# Mutating an antibody against a flavin reductase-like protein

The surface covered by this antibody Fv is made mostly of loops, where charged side chains lie among methionines, histidines and glycines. It belongs to a flavin reductase-like domain-containing protein from Erwiniaceae. All structures and binding effects described here are computed, not measured.

Target sequence: MTRNAFIHALESGVTGINIIATAGSAGRAGAVVDTLTSVSADRKLLMICLHRDHPLCPIIEENRRFSINVLSEMQKPIAQAFSGPDAQKEGFERGHWTESAAGNLLLHGAIAGFDCQLYHQLALDSHVLLVGEVQTVHRHPGMPLAKQARHYVLIQRDQP

Starting antibody: VH: EVKLVESGGDLVKPGGSLKLSCAASGFDFNDNAMSWVRQTPDKRLEWVATINLGGGSTYYPDSVKGRFTISRDNAKNTLYLQMSSLKSEDTAMYYCARNTEAYYFVMDYWGQGTTVTVSS VL: DIELTQSPSSLTVTAGEKVTMSCKSSQSDDDDDDYDSYATWYQQKPGQPPKLLIYWTDIRASGVPDRFTGSGSGRDFTLTISSVQAEDLAVYYCQNAEEYIITFGAGTKLELK

The predicted pose of the binder on its target:
Amino acid sequence: MTRNAFIHALESGVTGINIIATAGSAGRAGAVVDTLTSVSADRKLLMICLHRDHPLCPIIEENRRFSINVLSEMQKPIAQAFSGPDAQKEGFERGHWTESAAGNLLLHGAIAGFDCQLYHQLALDSHVLLVGEVQTVHRHPGMPLAKQARHYVLIQRDQP
Amino acid sequence: EVKLVESGGDLVKPGGSLKLSCAASGFDFNDNAMSWVRQTPDKRLEWVATINLGGGSTYYPDSVKGRFTISRDNAKNTLYLQMSSLKSEDTAMYYCARNTEAYYFVMDYWGQGTTVTVSS
Amino acid sequence: DIELTQSPSSLTVTAGEKVTMSCKSSQSDDDDDDYDSYATWYQQKPGQPPKLLIYWTDIRASGVPDRFTGSGSGRDFTLTISSVQAEDLAVYYCQNAEEYIITFGAGTKLELK
């Protein structure tokens, strides 16, 4: 099995697009993530995966907290701002961000917001798994922003 | 400059049908959810329908569900409202509205409206 | 279903006065998964369509003068005009969206004496 065959198989599924954000003594930073998954409903744990060299990793490690902001289909420009070469400068200038009680940054209009404390992190080969313990959740109506095979796609709900 | 121009309002009898159109320009229509909101003669605002960017998801209040259909043609930058089984309570000014980029069910631009009158 | 109650139904004031109007959202019947509650305010001048004034409870839309202030917590929301001007003659509607249902208040009519 080639590396490209593995990547193409992974990309066949639909993924949601999220912004991970942190703020604290190490400053604020954010990034696009598409690796969000549930770990434990009883403990309210979720997980995301970042490349170990991602600049966000040491910032989250010092701040000890982060938010996950699930983007609506109307928030593609925000995802694009955090994906560009000036992400840390221009990313937070797009959209409206409010500080949570825990000190994280939450995006207005995101269809879900997860306000997390850093619970664990685990280095695996080239990547770091970041596990967050969710303190509060926020929900807003809207259809999610999604990708499939590196293309933005529109989600259609199944009809009754 | 955002522009929304409604058309198709008319006098119809109860039980009749009517299709409203809204021509959009001055923004990327494909990147916005769109809504219809009506203002009844007593000046109350009532939400009528919302449609997402691609047209695959539609939302209605119970008062019009099953009778009204919102649709869009993104190639023509046009929003539609198909109304059937019209009642006197449907008499109103019908506005086409653009939903905001960051706040899915908040309308940041409204057209001038088109009048629908349902009476015998 | 969420109801929005606006009060008062009308206000008559002199130019330069401070005005405050209220919008109260009813609680949802019994659901742990309720969406967050926020107020949106629209201004409708005579003969014009509604215009977005305030969203997310307290954020002014582009071009809205800073004499307009939104505030609130929980399900109680307030629109304040710090010094009313002649061009502020309008009906003010609050709006909320929860569970994919959009609800408008009945409006507060602002009149000048």
């Amino acid at each position: 099995m080639t590396r490209n065959a593995f990547i193409h198989a992974l990309e066949s599924g639909v993924t949601g697009i999220n912004i991970i954000a942190t703020a604290g003594s190490a400053g604020r930073a954010g990034a696009v993530v598409d690796t969000l998954t549930s770990v434990s409903a009883d403990r309210k744990l979720l997980m995301i995966c970042l490349h170990r060299d991602h600049p966000l990793c040491p910032i989250i490690e010092e701040n000890r907290r982060f938010s996950i902001n699930v983007l609506s289909e109307m928030q593609k420009p925000i995802a694009q701002a955090f994906s560009g070469p000036d992400a840390q400068k221009e990313g937070f200038e797009r959209g409206h961000w409010t500080e949570s009680a825990a000190g994280n940054l939450l995006l207005h209009g995101a269809i879900a917001g997860f306000d997390c404390q850093l619970y664990h992190q685990l280095a695996l080969d080239s990547h770091v798994l970041l596990v967050g313990e969710v303190q509060t959740v926020h929900r807003h109506p809207g259809m999610p922003l999604a990708k499939q095979a590196r293309h933005y796609v529109l989600i259609q709900r199944d009809q009754p | 400059e955002v522009k929304l121009v409604e058309s198709g309002g008319d006098l119809v009898k109860p039980g009749g049908s009517l299709k409203l159109s809204c021509a959009a320009s001055g923004f990327d229509f494909n990147d916005n959810a769109m809504s219809w909101v009506r203002q009844t003669p007593d000046k109350r605002l009532e939400w009528v329908a919302t449609i997402n960017l691609g047209g695959g998801s539609t939302y209605y209040p119970d008062s019009v569900k099953g009778r009204f259909t919102i649709s869009r043609d993104n190639a023509k930058n046009t929003l539609y409202l198909q109304m059937s089984s019209l009642k006197s309570e449907d008499t109103a000014m019908y506005y086409c509205a653009r939903n905001t980029e960051a706040y899915y069910f908040v309308m940041d631009y409204w057209g001038q409206g088109t009048t629908v009158t349902v009476s015998s | 279903d969420i109801e929005l109650t606006q009060s008062p139904s009308s206000l008559t004031v002199t130019a330069g006065e401070k005005v405050t109007m209220s919008c109260k959202s009813s609680q949802s019947d019994d659901d742990d998964d309720d969406y967050d509650s926020y107020a949106t305010w629209y201004q409708q001048k005579p003969g014009q369509p509604p215009k977005l004034l305030i969203y997310w409870t307290d954020i002014r839309a582009s071009g809205v003068p800073d004499r307009f202030t939104g505030s609130g917590s929980g399900r109680d929301f307030t629109l304040t005009i710090s010094s009313v001007q002649a061009e502020d003659l309008a009906v003010y509607y609050c709006q909320n969206a929860e569970e994919y249902i959009i609800t408008f208040g009945a409006g507060t009519k602002l009149e000048l004496k």

Numbering is sequential along each chain. Antibody residues are marked heavy-chain or light-chain, and unmarked residues are the target's. Initially, the heavy chain lies mainly over E73 and M74, and the light chain over H108 and the stretch from H138 to G142. Each mutant is compared with its parent, the best design up to that point.

## The heavy-chain loops around E73 and M74

Heavy-chain N52Y replaces a CDR-H2 asparagine that rests against E73 and hydrogen-bonds to it. The mutant shows far poorer predicted binding. It cannot be placed reliably on the target, perhaps because the site has no room for an aromatic ring.

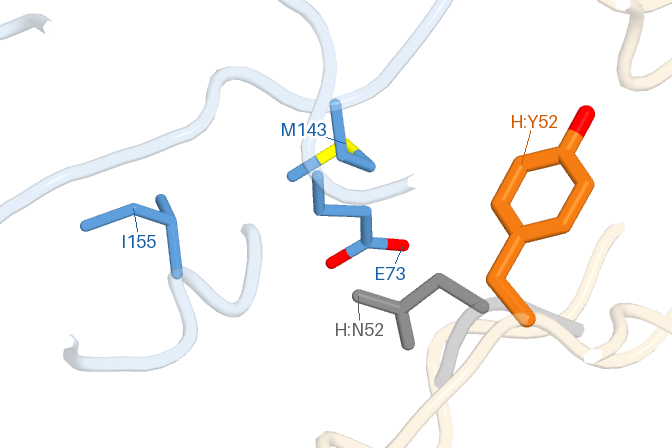
Heavy-chain N52Y beside E73, M143 and I155, with the old side chain gray, the new one orange and target residues blue. Each close-up shows one of several predicted models, with close polar atoms joined by dashes; the text follows the consensus of the predictions, so the two can differ.

Heavy-chain G56L adds a side chain where glycine only grazes Q156, R157 and Q159. In terms of modelled binding, this mutant is impaired. Its placement is uncertain, so contacts offer no explanation, though the loop may need the backbone freedom of glycine.

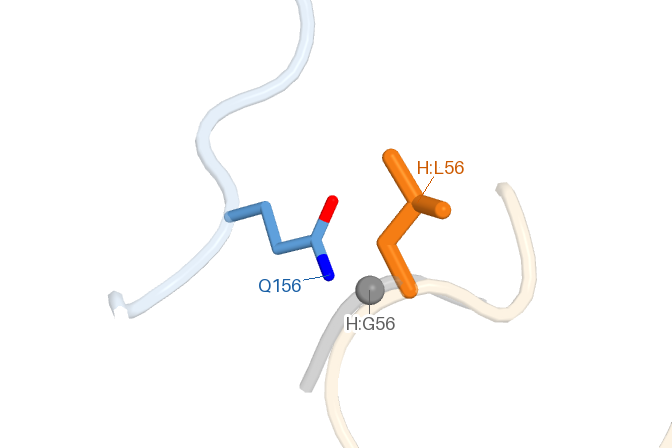
Heavy-chain G56L near Q156.

Heavy-chain G56I, S57F and Y104R alter that same glycine, a serine lying against M143, and a CDR-H3 tyrosine that hydrogen-bonds to E73 and covers M74, G142 and M143. Predicted binding is greatly weakened, and no dependable complex emerges. Arginine may suit the methionines poorly, but the three effects cannot be separated.

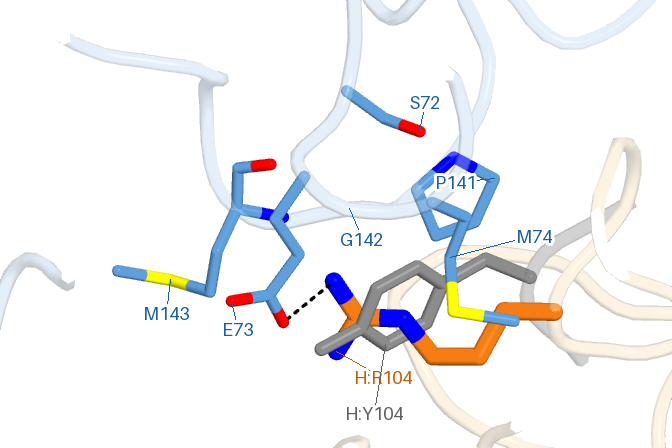
Heavy-chain Y104R among S72, E73, M74 and P141 to M143.

Heavy-chain A102Y enlarges a CDR-H3 alanine that just brushes H108 and G109. When it is introduced, the modelled complex is tighter, and this mutant becomes the parent. The tyrosine settles against Q75, P77, I78, R94 and G95, while heavy-chain Y103 gains contact with G109 and light-chain Y55 a hydrogen bond to H96. The ring probably helps by covering nonpolar surface at the helical P77 and I78, beyond the reach of alanine.

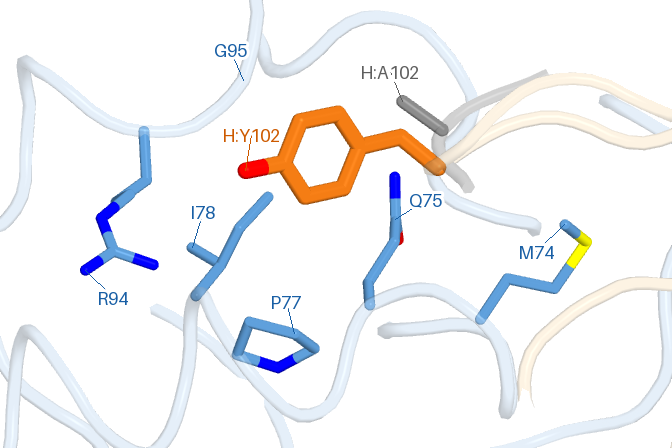
Heavy-chain A102Y with M74, Q75, P77, I78, R94 and G95.

Heavy-chain N52G removes the side chain that hydrogen-bonds to E73. With this mutation, the antibody is predicted to bind about as well as before, and the parent is kept. Glycine hardly reaches E73, while heavy-chain Y103 picks up a hydrogen bond to H96. The asparagine's bond thus seems dispensable, and the position appears to tolerate lost bulk better than added bulk.

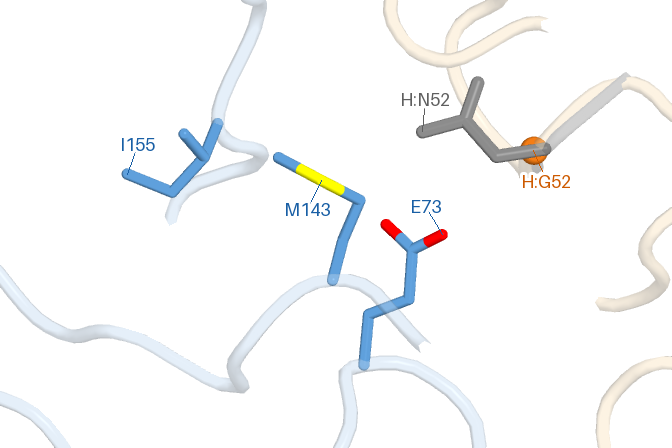
Heavy-chain N52G beside E73, M143 and I155.

## The light-chain loops from H108 to G142

The next mutant combines heavy-chain N52D and G56E, at the E73 contact and near Q156, with light-chain Y35N and D36W in CDR-L1. Light-chain Y35 hydrogen-bonds to R139 and lies along H140 and P141, while light-chain D36 bonds to H138 and pairs backbones with R139. The expected affinity trails the parent's by a wide margin. No trustworthy pose is found, but charge repulsion from E73 and disruption of the CDR-L1 contacts are both plausible causes.

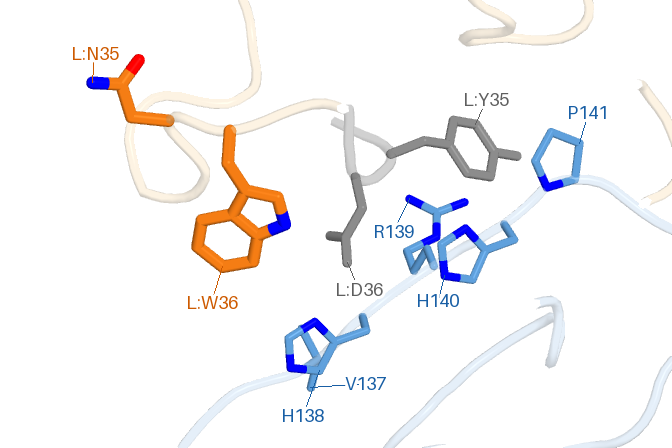
Light-chain D36W and Y35N, overlaid on the parent's pose, with V137 to P141.

Heavy-chain E101W, at a glutamate now skimming M74, is joined by light-chain W56N and Y100L. The light-chain tryptophan hydrogen-bonds to H108 and touches H140, and the tyrosine lies on P141, G142 and R157, bonding to the latter two. This mutant shows much poorer computed binding. Its position on the target is unresolved; losing two aromatic faces may matter, as may the added heavy-chain bulk.

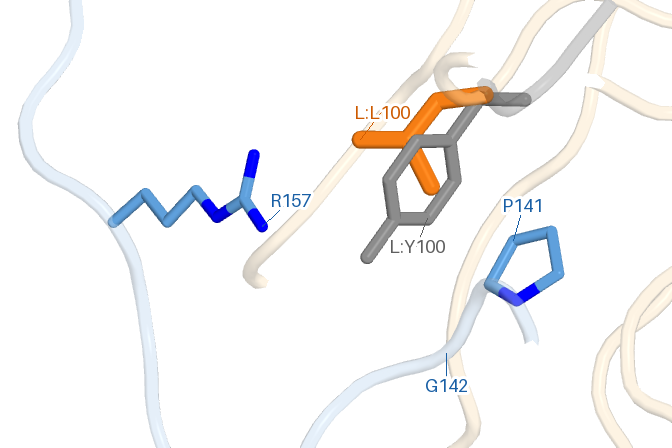
Light-chain Y100L with P141, G142 and R157.

Light-chain W56F alone puts a smaller ring in place of the CDR-L2 tryptophan at H108 and H140. Predicted binding is improved, and the mutation is carried forward. Phenylalanine gives up the hydrogen bond but lies against H108, G109 and H140. Heavy-chain Y103 gains a bond to H96, while heavy-chain L53 loses contact with E73. A compact aromatic ring seems to matter more between these histidines than a hydrogen-bond donor.

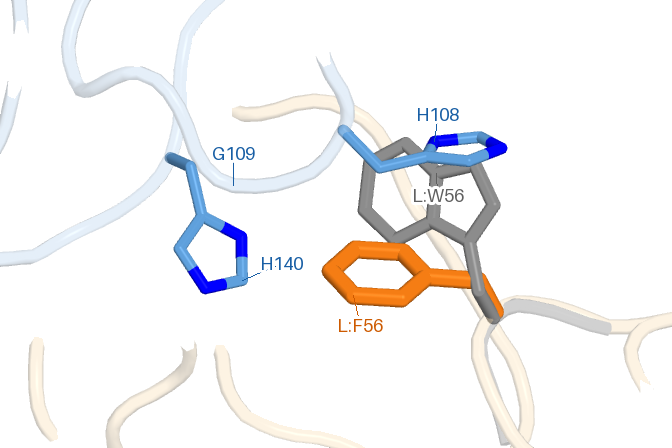
Light-chain W56F with H108, G109 and H140.

## The rim at H96 and the patch around M143

Heavy-chain A33L, G54R, Y103W and Y104R come together. The alanine touches M74 and the glycine grazes L154; heavy-chain Y103 bonds to the side chain and backbone of H96 and covers H108 and G109, and heavy-chain Y104 meets E73, M74 and G142. The prediction is of severely weakened binding, with no settled pose. Crowding or loss of the tyrosine hydroxyl at H96 could contribute, but neither is tested alone.

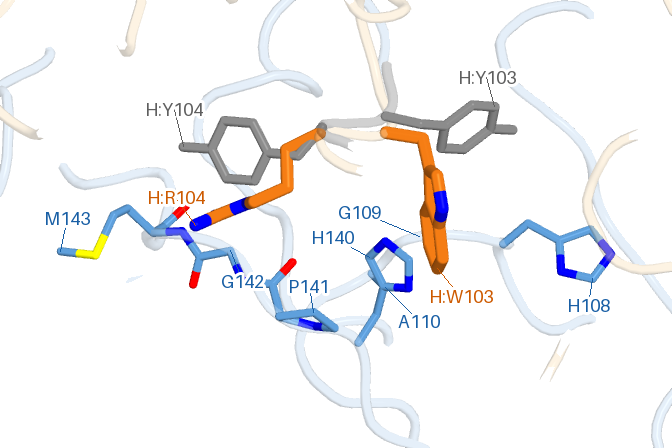
Heavy-chain Y104R and Y103W, overlaid on the parent's pose, with H108 to A110 and H140 to M143.

Heavy-chain L53I and Y102H change the residues against M74 and the P77 patch. They accompany light-chain D33L, at a salt bridge with R139, and light-chain A97V, close to P141. With these mutations, the modelled complex is far weaker. The isoleucine finds E73 and L154, but the histidine withdraws from P77 and I78, neither new light-chain residue holds a contact, and heavy-chain Y103 loses its bonds to H96. These losses probably outweigh the scattered gains.

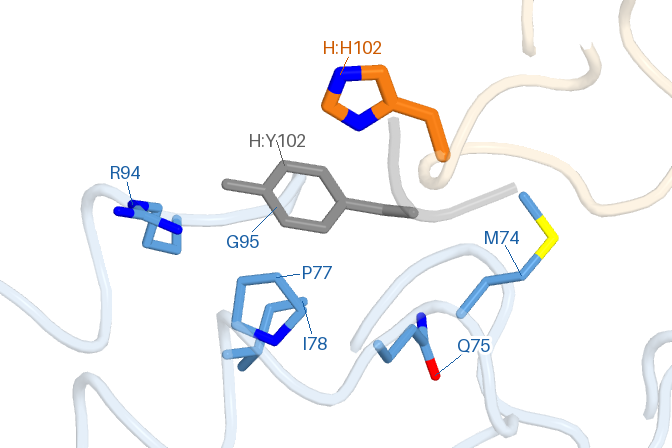
Heavy-chain Y102H with M74, Q75, P77, I78, R94 and G95.

Heavy-chain S57F, at a serine now only brushing M143 and I155, is combined with light-chain D34L, near R139, and light-chain F56K, at the ring on H108, G109 and H140. Once these are introduced, the antibody is expected to be a much weaker binder. No reliable complex is available to explain this, though lysine is probably a poor substitute for a flat ring between histidines.

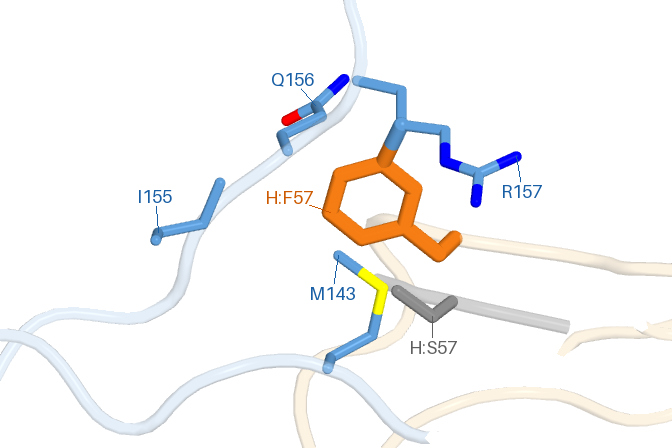
Heavy-chain S57F near M143, I155, Q156 and R157.

Heavy-chain S57Y revisits that serine, alongside heavy-chain Y104L, at the tyrosine on E73, M74 and G142, and light-chain D29P, which has no lasting target contact. The computed affinity exceeds the parent's, and all three are retained. The new tyrosine lies against E73, M143, L154 and I155 and hydrogen-bonds to the I155 backbone. The leucine keeps only M74, the proline makes no steady contact, and heavy-chain Y103 now also leans on H96. Covering the hydrophobic patch is a likely benefit, although no mutation is isolated. The earlier phenylalanine lacked the hydroxyl, but also came with different mutations.

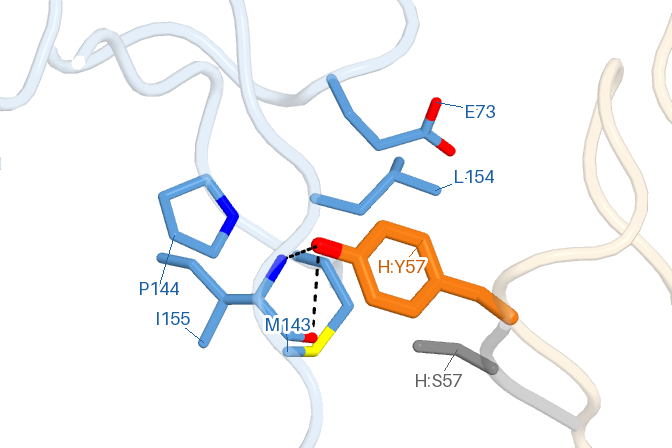
Heavy-chain S57Y with E73, M143, P144, L154 and I155.

## The contacts along R139 and P141

Heavy-chain Y59T, at the edge of M143, accompanies light-chain D33A, D34P and D36A. These aspartates respectively form a salt bridge with R139, graze it, and hydrogen-bond to H138. The mutant shows far poorer predicted binding. Backbone pairing with R139 survives, and the proline adds to it and touches V137, but the salt bridge and H138 bond vanish. The threonine makes no stable contact, and heavy-chain Y57 loses E73, L154 and its bond to I155. Stripping acidic groups from this basic stretch probably hurts, though the heavy-chain losses may too.

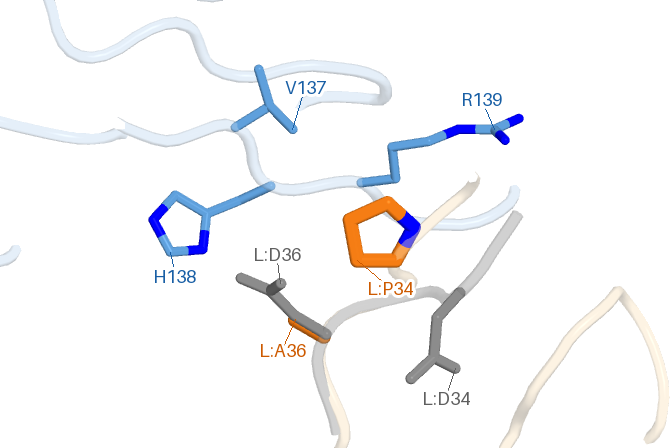
Light-chain D36A and D34P with V137, H138 and R139.

Light-chain D34G, A97P and E99D alter residues on the fringes of R139 and P141, while light-chain Y100W replaces the CDR-L3 tyrosine that covers P141 and G142 and bonds to the G142 backbone. Modelled binding is improved, and all four are kept. Tryptophan loses that bond but extends onto M143, and light-chain D33 gains a backbone hydrogen bond to R139. The other three new residues remain peripheral. Broader nonpolar contact is a plausible reason, though the credit cannot be divided.

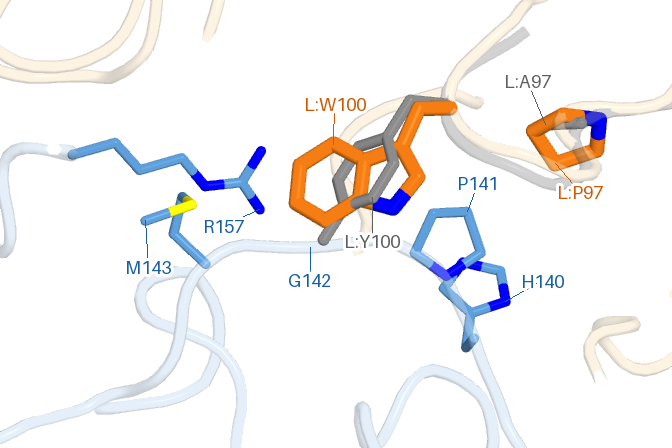
Light-chain Y100W and A97P with H140 to M143 and R157.

## The interface as a whole

This last mutant is the best overall, with a confidently modelled interface and far better predicted binding than the start. It carries heavy-chain S57Y, A102Y and Y104L, and light-chain D29P, D34G, W56F, A97P, E99D and Y100W.

Final antibody: VH: EVKLVESGGDLVKPGGSLKLSCAASGFDFNDNAMSWVRQTPDKRLEWVATINLGGGYTYYPDSVKGRFTISRDNAKNTLYLQMSSLKSEDTAMYYCARNTEYYLFVMDYWGQGTTVTVSS VL: DIELTQSPSSLTVTAGEKVTMSCKSSQSPDDDDGYDSYATWYQQKPGQPPKLLIYFTDIRASGVPDRFTGSGSGRDFTLTISSVQAEDLAVYYCQNPEDWIITFGAGTKLELK

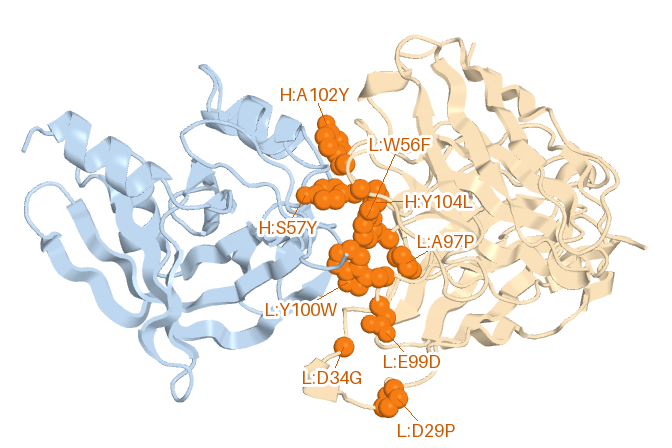
The final complex, with the target pale blue, the antibody pale orange and side chains that differ from the start as orange spheres.

The predictions favor aromatic rings spread across this target's loops. The clearest evidence, from single mutations, supports tyrosine at heavy-chain 102 against P77 and I78, and phenylalanine at light-chain 56 against H108 and H140. Combined mutants also point to tyrosine at heavy-chain 57 over M143 and L154, tyrosine at heavy-chain 103 bonding to H96, and tryptophan at light-chain 100 over P141 to M143. Leucine appears sufficient at heavy-chain 104, beside M74. The H138 to P141 stretch seems to want light-chain Y35 flanked by aspartates at 33 and 36.

The predictions argue against a bulky side chain at heavy-chain 52 and against replacing heavy-chain G56. Arginine at heavy-chain 104 and polar, nonaromatic residues at light-chain 56 also look unfavorable, although they are seen only alongside other mutations.